User: A tyrosine juts from a helix beside a hydrophobic patch on my target, the small subunit of Aeropyrum pernix phosphomevalonate dehydratase.

The target is: MEVLRYRSRPIVGGEAEGPAVVIDSLSFYGEVDPETGVTSGGKPLAGRVAAIRRSRGSTVGSYVIYALKENGVAPLAILMERAEPIVIAGCVLAGIPLYDGLPPEFFERVRDGYRVRVHSDGLVEVLGPGQP

The starting 82-residue minibinder is: PPPGAVRIATVFNRAAPNRGFAVDFYQDEDGEISVEVRPLEPNVDEELLELAREAFELSLTDALNRLIVDRLRDRAEAAAAQ

The predicted pose of the binder on its target:
């Protein structure tokens, strides 16, 4: 499989590499269990590169994001189309790597379990399904 | 910072190599919390600083998010006591 490369905007820096979870729209307050890091759709965030195209919901989302880190179930990184203020604040407080500016095609081409690598300068590489 | 406010916590954020900023949390005598975002590097992107300022101004309108600041203050006080 050919490696796909994307440029992103670093907001909270940090290198990460791991299996992807892909979510089109997520409410952190409404749809994430802060103790387990599992979404109401059944997708775990812990240990994953979370490709979350859009967020929605209340200002309390920052608290949930912080709690994910405190509980040891945070994603390795969050990649978004456009980061919302609530997500930015939560990720800065928690120290969870956050990058945005990813195009729609990134979210359409990446699948759950694909290996994704994020570089501290904002380069994002899609390494393919299950290829360590 | 507002007159009479004391810095109670700082969070350091490195967006990318050589693009770091800090978020300083202040509390005045009435207990009101305010935020200042400052660059840690001379060439940090002003757009990124403004994005962070907006993020924290919105986040701190919620009481649960303010509990995070209380936790940061407590950690800073515990570290200073060691």
């Amino acid at each position: 499989m050919e490696v796909l490369r994307y440029r992103s905007r670093p907001i909270v820096g940090g290198e990460a590499e791991g299996p992807a979870v892909v979510i089109d729209s997520l409410s952190f307050y409404g749809e994430v269990d802060p103790e387990t890091g599992v979404t109401s759709g059944g997708k775990p965030l812990a240990g994953r590169v979370a490709a979350i195209r859009r967020s929605r919901g209340s200002t309390v989302g920052s608290y949930v994001i912080y709690a994910l880190k405190e509980n040891g179930v945070a994603p390795l990184a969050i990649l978004m189309e456009r980061a919302e203020p609530i997500v930015i604040a939560g990720c800065v407080l928690a120290g969870i790597p956050l990058y945005d500016g990813l195009p729609p095609e990134f979210f359409e081409r990446v699948r759950d379990g694909y290996r994704v690598r994020v570089h501290s300068d904002g380069l994002v590489e899609v390494l393919g399904p299950g290829q360590p | 910072p507002p007159p009479g406010a004391v810095r109670i916590a700082t969070v350091f954020n490195r967006a990318a190599p050589n693009r770091g900023f800090a978020v300083d949390f202040y509390q005045d005598e009435d207990g009101e919390i305010s935020v200042e975002v400052r660059p840690l590097e001379p060439n940090v992107d002003e757009e990124l600083l403004e994005l962070a300022r907006e993020a924290f101004e919105l986040s701190l309108t919620d009481a649960l998010n303010r509990l995070i600041v209380d936790r940061l203050r407590d950690r800073a006080e515990a570290a200073a006591a060691q």

How do they meet?

Expert: Binder helix 2 lies against that tyrosine, Y63, while helix 1 covers target P85, I88, A89, V92 and L93. Binder strand 1 and the following loop run along target P10 to G13. All structures and outcomes here are computed, with no assay behind them. Each design is built on and compared with the incumbent, the best so far.

User: Tell me if N65E compromises binding.

Expert: Yes, predicted binding is compromised. N65, in binder helix 2, hydrogen-bonds to the backbone of target T59 and Y63, whereas glutamate finds no lasting partner. The site probably needs the amide's hydrogen-bond donor, which a carboxylate lacks.

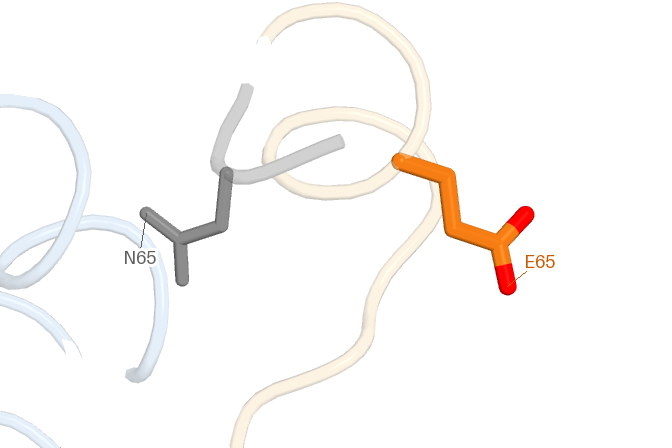
N65E, with the old binder overlaid on the new pose: old side chain gray, new orange, and target residues, when near enough to appear, blue. Only one of the repeated predictions is pictured each time, with dashes for its possible hydrogen bonds; only those that persist from model to model count as bonds in the text.

User: Is the L48H design predicted to bind less well than the incumbent?

Expert: Yes, weaker binding is predicted. Leucine in helix 1 rests against target I11, but histidine only grazes P10 and I11. A polar ring seems a poor match for that aliphatic surface.

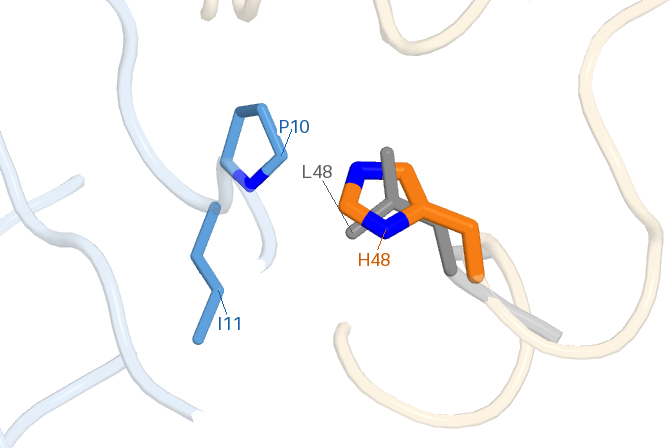
L48H beside target P10 and I11.

User: What's R73L likely to do to binding?

Expert: Likely diminish it, by prediction. Neither residue at this helix 2 position holds on to the target. Binder V11 loses target V92 among other shifts, but no direct contact explains the result.

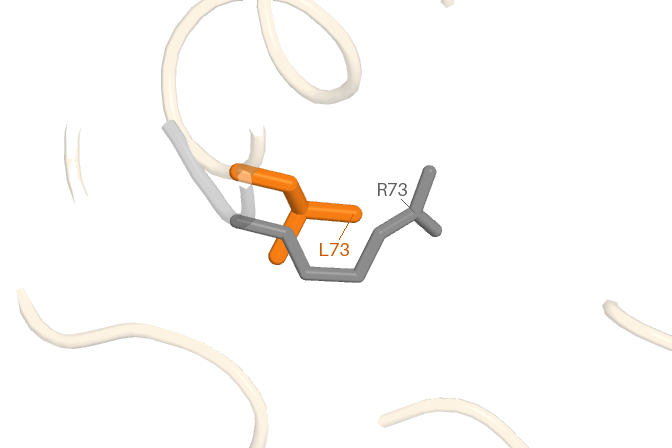
R73L, with no target residue nearby.

User: Suppose A15P were introduced. What would happen?

Expert: Probably little change in modelled binding. The loop alanine touches target I11 and shares a backbone hydrogen bond with G13. That bond goes, as does binder R14's to G13, but proline lies against target P10, I11 and V12, perhaps compensating. The incumbent stays.

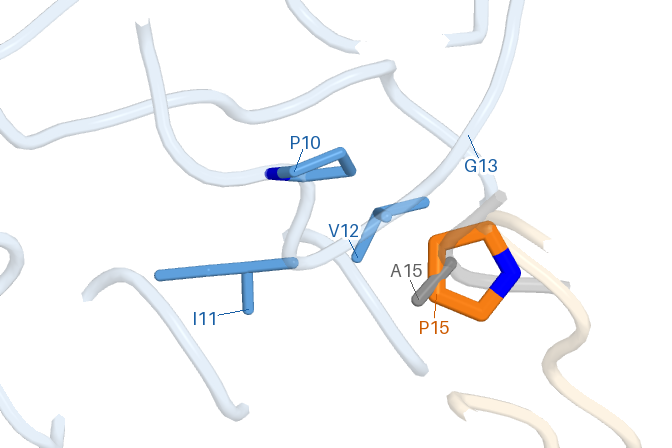
A15P beside target P10 to G13.

User: Say whether L58E raises binding.

Expert: It doesn't; it lowers predicted binding. Leucine in helix 1 spans target T59, P85 and I86, and glutamate keeps only P85. A charge is probably unwelcome on this largely nonpolar surface.

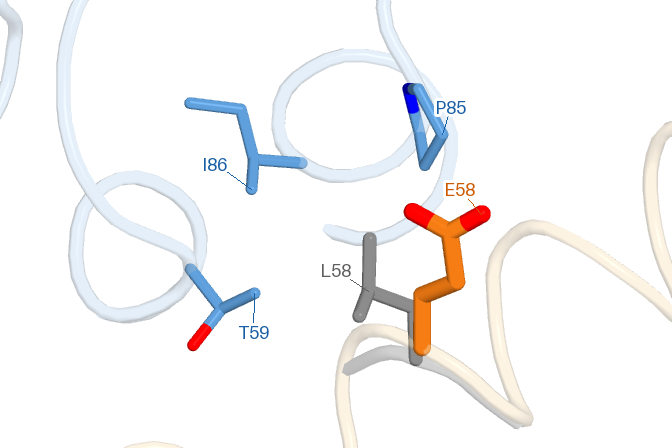
L58E with target T59, P85 and I86.

User: Tell me if A15W compromises binding.

Expert: Yes, severely, in the prediction. Tryptophan leaves target I11 for V12, G13 and G95, and the backbone bonds to G13 disappear. Since proline loses those bonds harmlessly, the likelier cause is bulk displacing the loop.

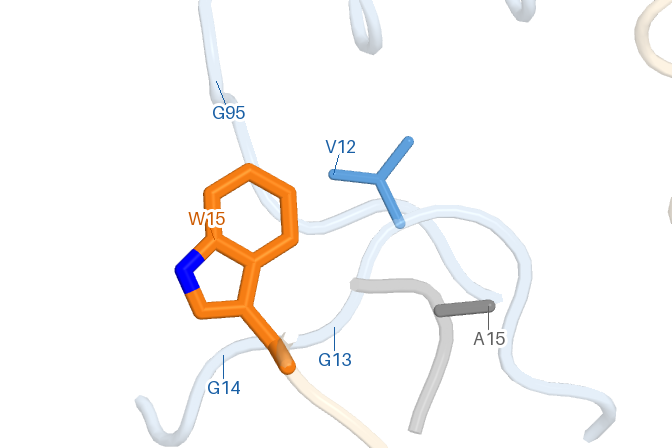
A15W, overlaid, near target V12, G13, G14 and G95.

User: Would S59F be expected to bind less well than the incumbent?

Expert: No; better binding is expected. Serine in helix 1 scarcely reaches target S62, I86 and A89, while phenylalanine settles against S62, A89 and L93. The ring apparently fills vacant space on the hydrophobic patch. Binder V11 also gains target L93, and binder F21 gains V92. This design becomes the incumbent.

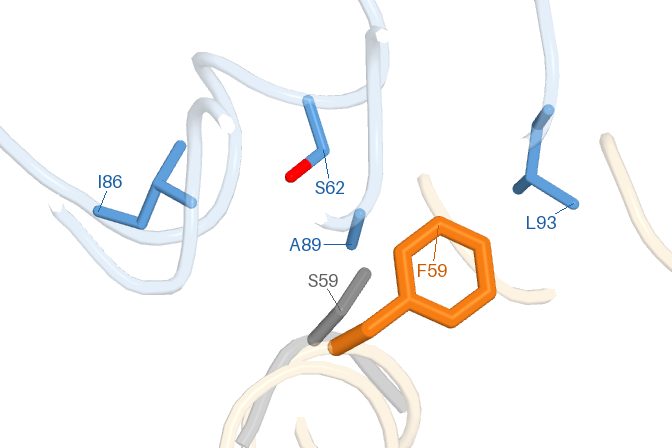
S59F among target S62, I86, A89 and L93.

User: What's F12P likely to do?

Expert: Likely nothing to predicted binding. Neither residue at this strand 1 position engages the target, although neighbouring V11 loses target V92. The mutation is not kept.

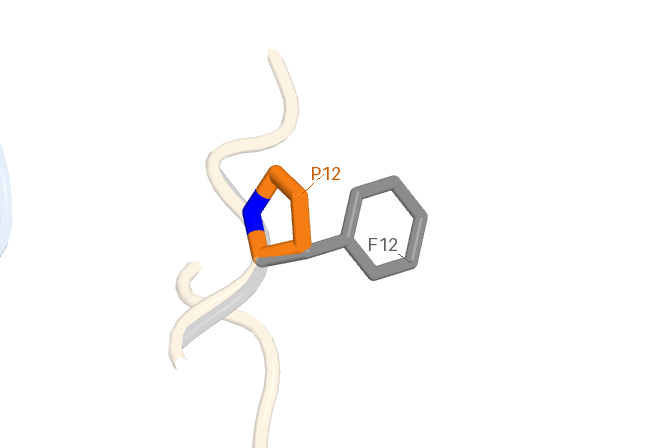
F12P, with no target residue in range.

User: Suppose E29A/T61E/L72V were introduced. What would happen?

Expert: Computed binding would probably weaken slightly. Loop position 29 makes no contact either way, T61E in helix 1 loses a faint touch on target T59, and L72V in helix 2 firms up contact with target Y66. Binder R75 loses its salt bridge to target E70. No single mutation can be blamed.

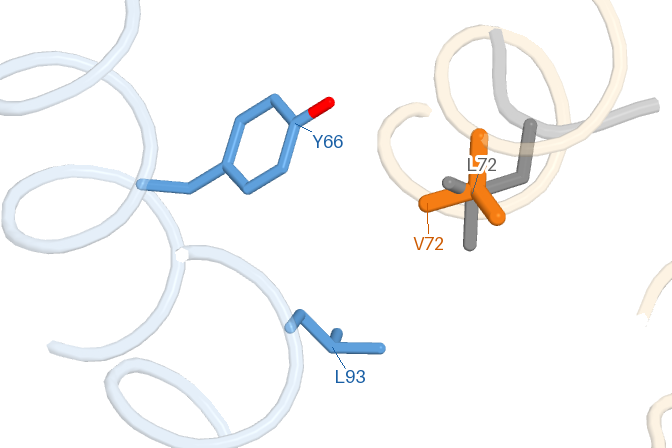
L72V beside target Y66 and L93.

User: Say whether A16H/L51E/R75H raises binding.

Expert: It doesn't; predicted binding is flat. Loop residue 16 moves from target P10 to S120. L51E in helix 1 trades contact with target I88 for a salt bridge to R9, replacing binder E47's. R75H in helix 2 gives up its bonds to target Y66 and E70. Gains and losses may cancel, and the incumbent stands.

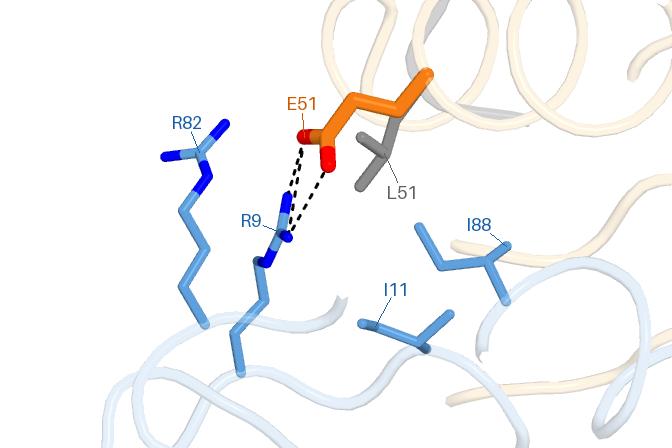
L51E with target R9, I11, R82 and I88.

User: Tell me if I68Y compromises binding.

Expert: Yes, slightly, as modelled. Isoleucine in helix 2 nestles among target Y63, Y66 and L93. Tyrosine adds a hydrogen bond to the Y63 backbone but loses L93, and binder L64 comes off target V60 and Y63. The larger ring may disturb the helix's fit.

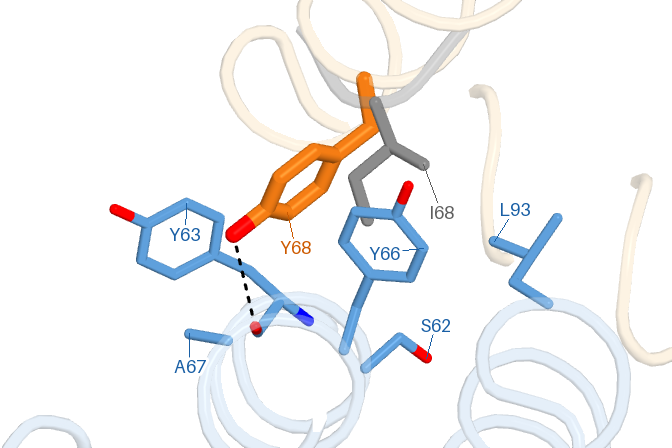
I68Y among target S62, Y63, Y66, A67 and L93.

User: Is F56W predicted to bind less well than the incumbent?

Expert: Yes, far weaker binding is predicted. Both rings reach from helix 1 to target A89, V92 and L93, but with tryptophan, binder V11, F25 and A55 lose target V92, L93 and I88 respectively. The extra bulk probably pries its neighbours away.

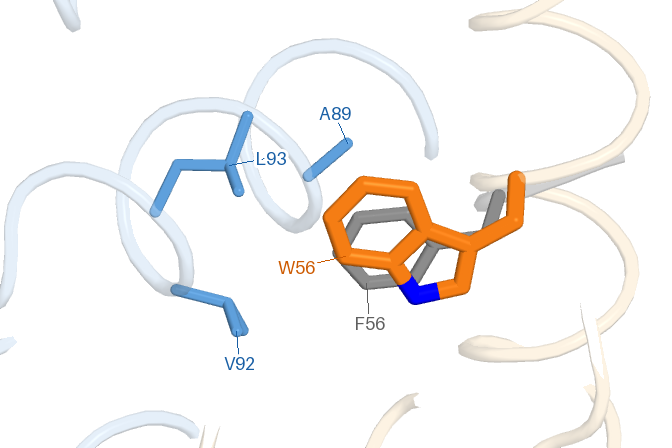
F56W against target A89, V92 and L93.

User: What's R14K likely to do?

Expert: Likely diminish predicted binding. Lysine preserves the charge at the end of strand 1, yet the backbone bond to target G13 goes, and binder N13 shifts from target I11, V12 and V92 to G13. The contacts don't show why so mild a swap matters.

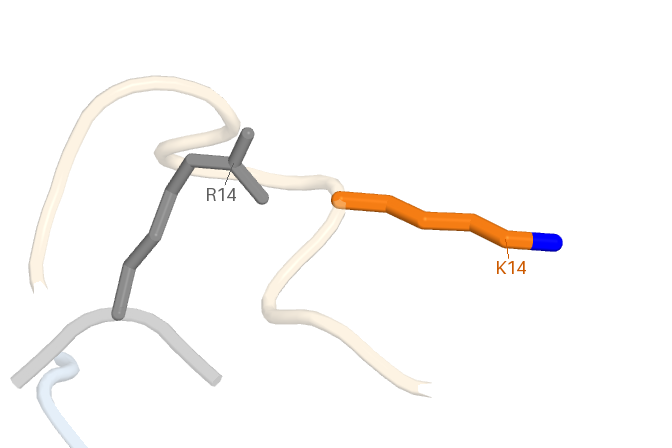
R14K, overlaid, with no target residue nearby.

User: Suppose F21Y/D62N/L64E were introduced. What would happen?

Expert: Probably little change in computed binding. F21Y in strand 2 loosens contact with target V92, D62N in the loop retains the hydrogen bond to target T59, and L64E in helix 2 keeps target V60 but loses Y63. None is carried forward.

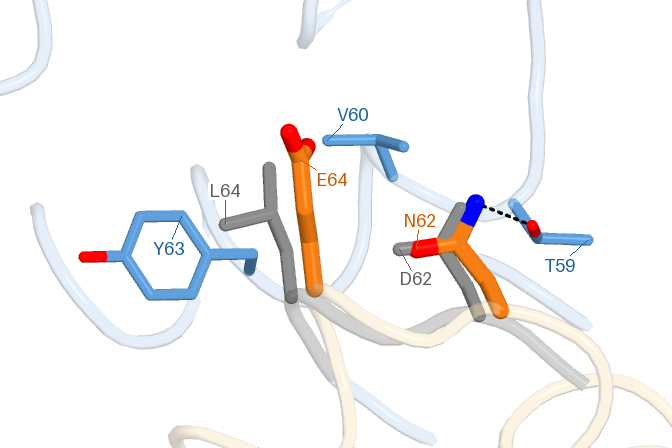
L64E and D62N near target T59, V60 and Y63.

User: Say whether D70L raises binding.

Expert: It does, slightly, in the prediction. Neither residue at this helix 2 position has a stable target contact, so the contacts leave the gain unexplained. D70L joins S59F in the incumbent.

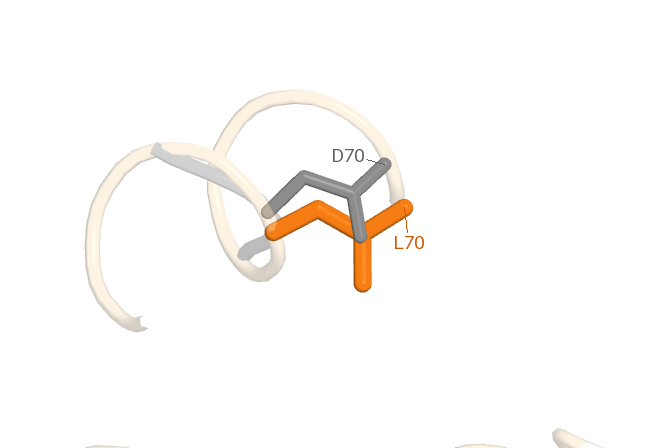
D70L, with no target residue in range.

User: Tell me if V11I compromises binding.

Expert: No, predicted binding is intact. Either side chain reaches from strand 1 to target V92 and L93, so the extra carbon seems to fit without helping. Valine stays.

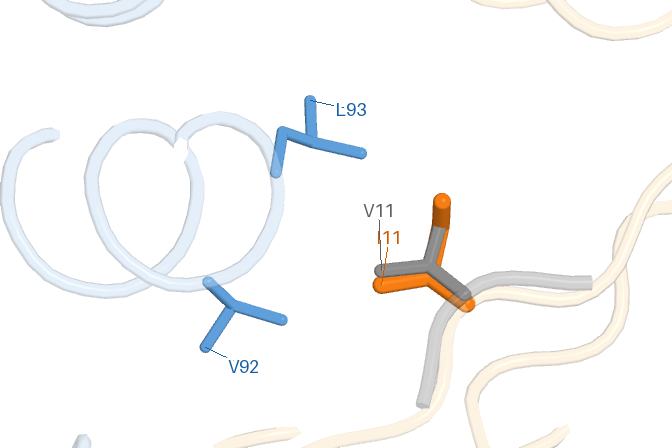
V11I against target V92 and L93.

User: Would A16Q be expected to bind less well than the incumbent?

Expert: No, comparable binding is expected. The loop alanine only brushes target P10, S120 and D121, while glutamine touches G13 and hydrogen-bonds to S120. Binder N13 meanwhile trades target I11, V12 and V92 for G13, possibly offsetting that. Alanine stays.

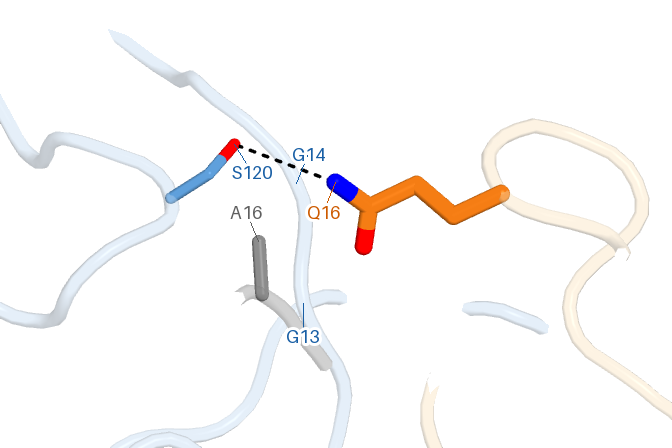
A16Q, overlaid, near target G13, G14 and S120.

User: What's V11I/D62N/L64E likely to do?

Expert: Likely nothing to modelled binding. Binder residue 11 still meets target V92 and L93, residue 62 still bonds to T59, and residue 64 keeps Y63, with the latter two adding V60. Glutamate's carbon stem may stand in for leucine. The incumbent is unchanged.

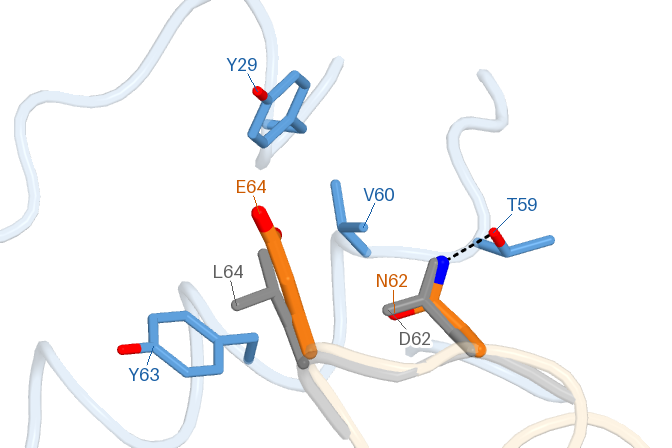
L64E and D62N with target Y29, T59, V60 and Y63.

User: Suppose V6I/N18G/G20A were introduced. What would happen?

Expert: Predicted binding would likely improve slightly. These positions, in strand 1, the loop and strand 2, have no lasting target contact before or after, and binder F21 loses target V92. An effect on the binder's own fold is possible, but no mutation can be credited alone. All three are kept.

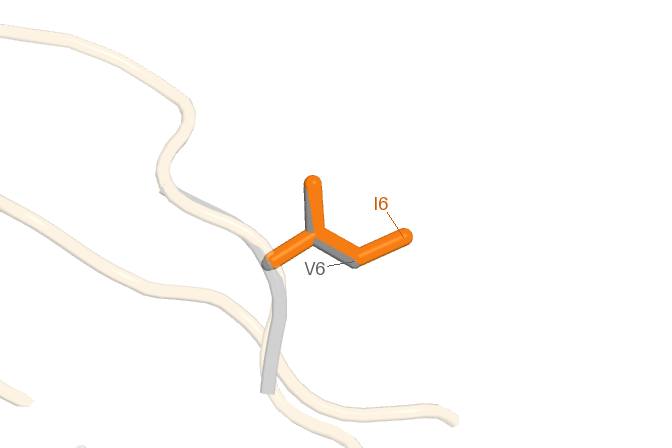
V6I, with no target residue nearby.

User: Where does that leave the binder?

Expert: The best design overall carries V6I/N18G/G20A/S59F/D70L. It is predicted to bind far better than the start, with a confidently modelled interface.

Its sequence is: PPPGAIRIATVFNRAAPGRAFAVDFYQDEDGEISVEVRPLEPNVDEELLELAREAFELFLTDALNRLIVLRLRDRAEAAAAQ

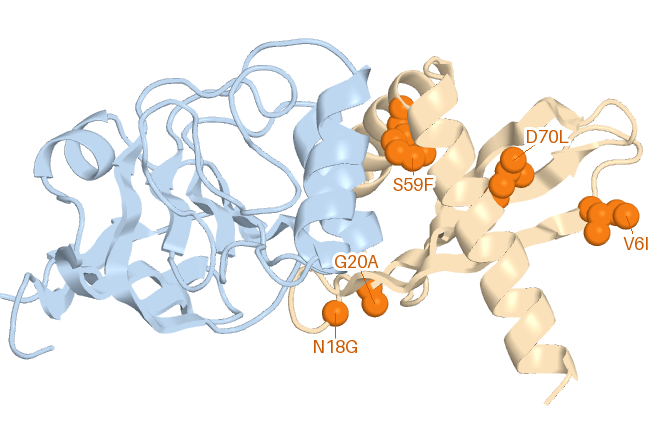
The final complex, with the target pale blue, the binder pale orange and mutated side chains as orange spheres.

User: What does this target want from a binder?

Expert: The predictions favor closely fitted hydrophobic side chains along helix 1: phenylalanines at binder 56 and 59 over target A89 and L93, leucine at 58 against target T59 and P85, and leucine at 48 against target I11. In helix 2 they favor asparagine at 65 for the target's backbone, and isoleucine at 68 beside target Y63 and Y66. In strand 1, position 11 takes valine or isoleucine, and 14 prefers arginine to lysine.

They disfavor tryptophan at binder 15 or 56, glutamate at 58 or 65, and histidine at 48, while 16, 62 and 64 appear more tolerant. Positions without target contacts matter too: leucine is slightly favored at binder 70 but disfavored at 73.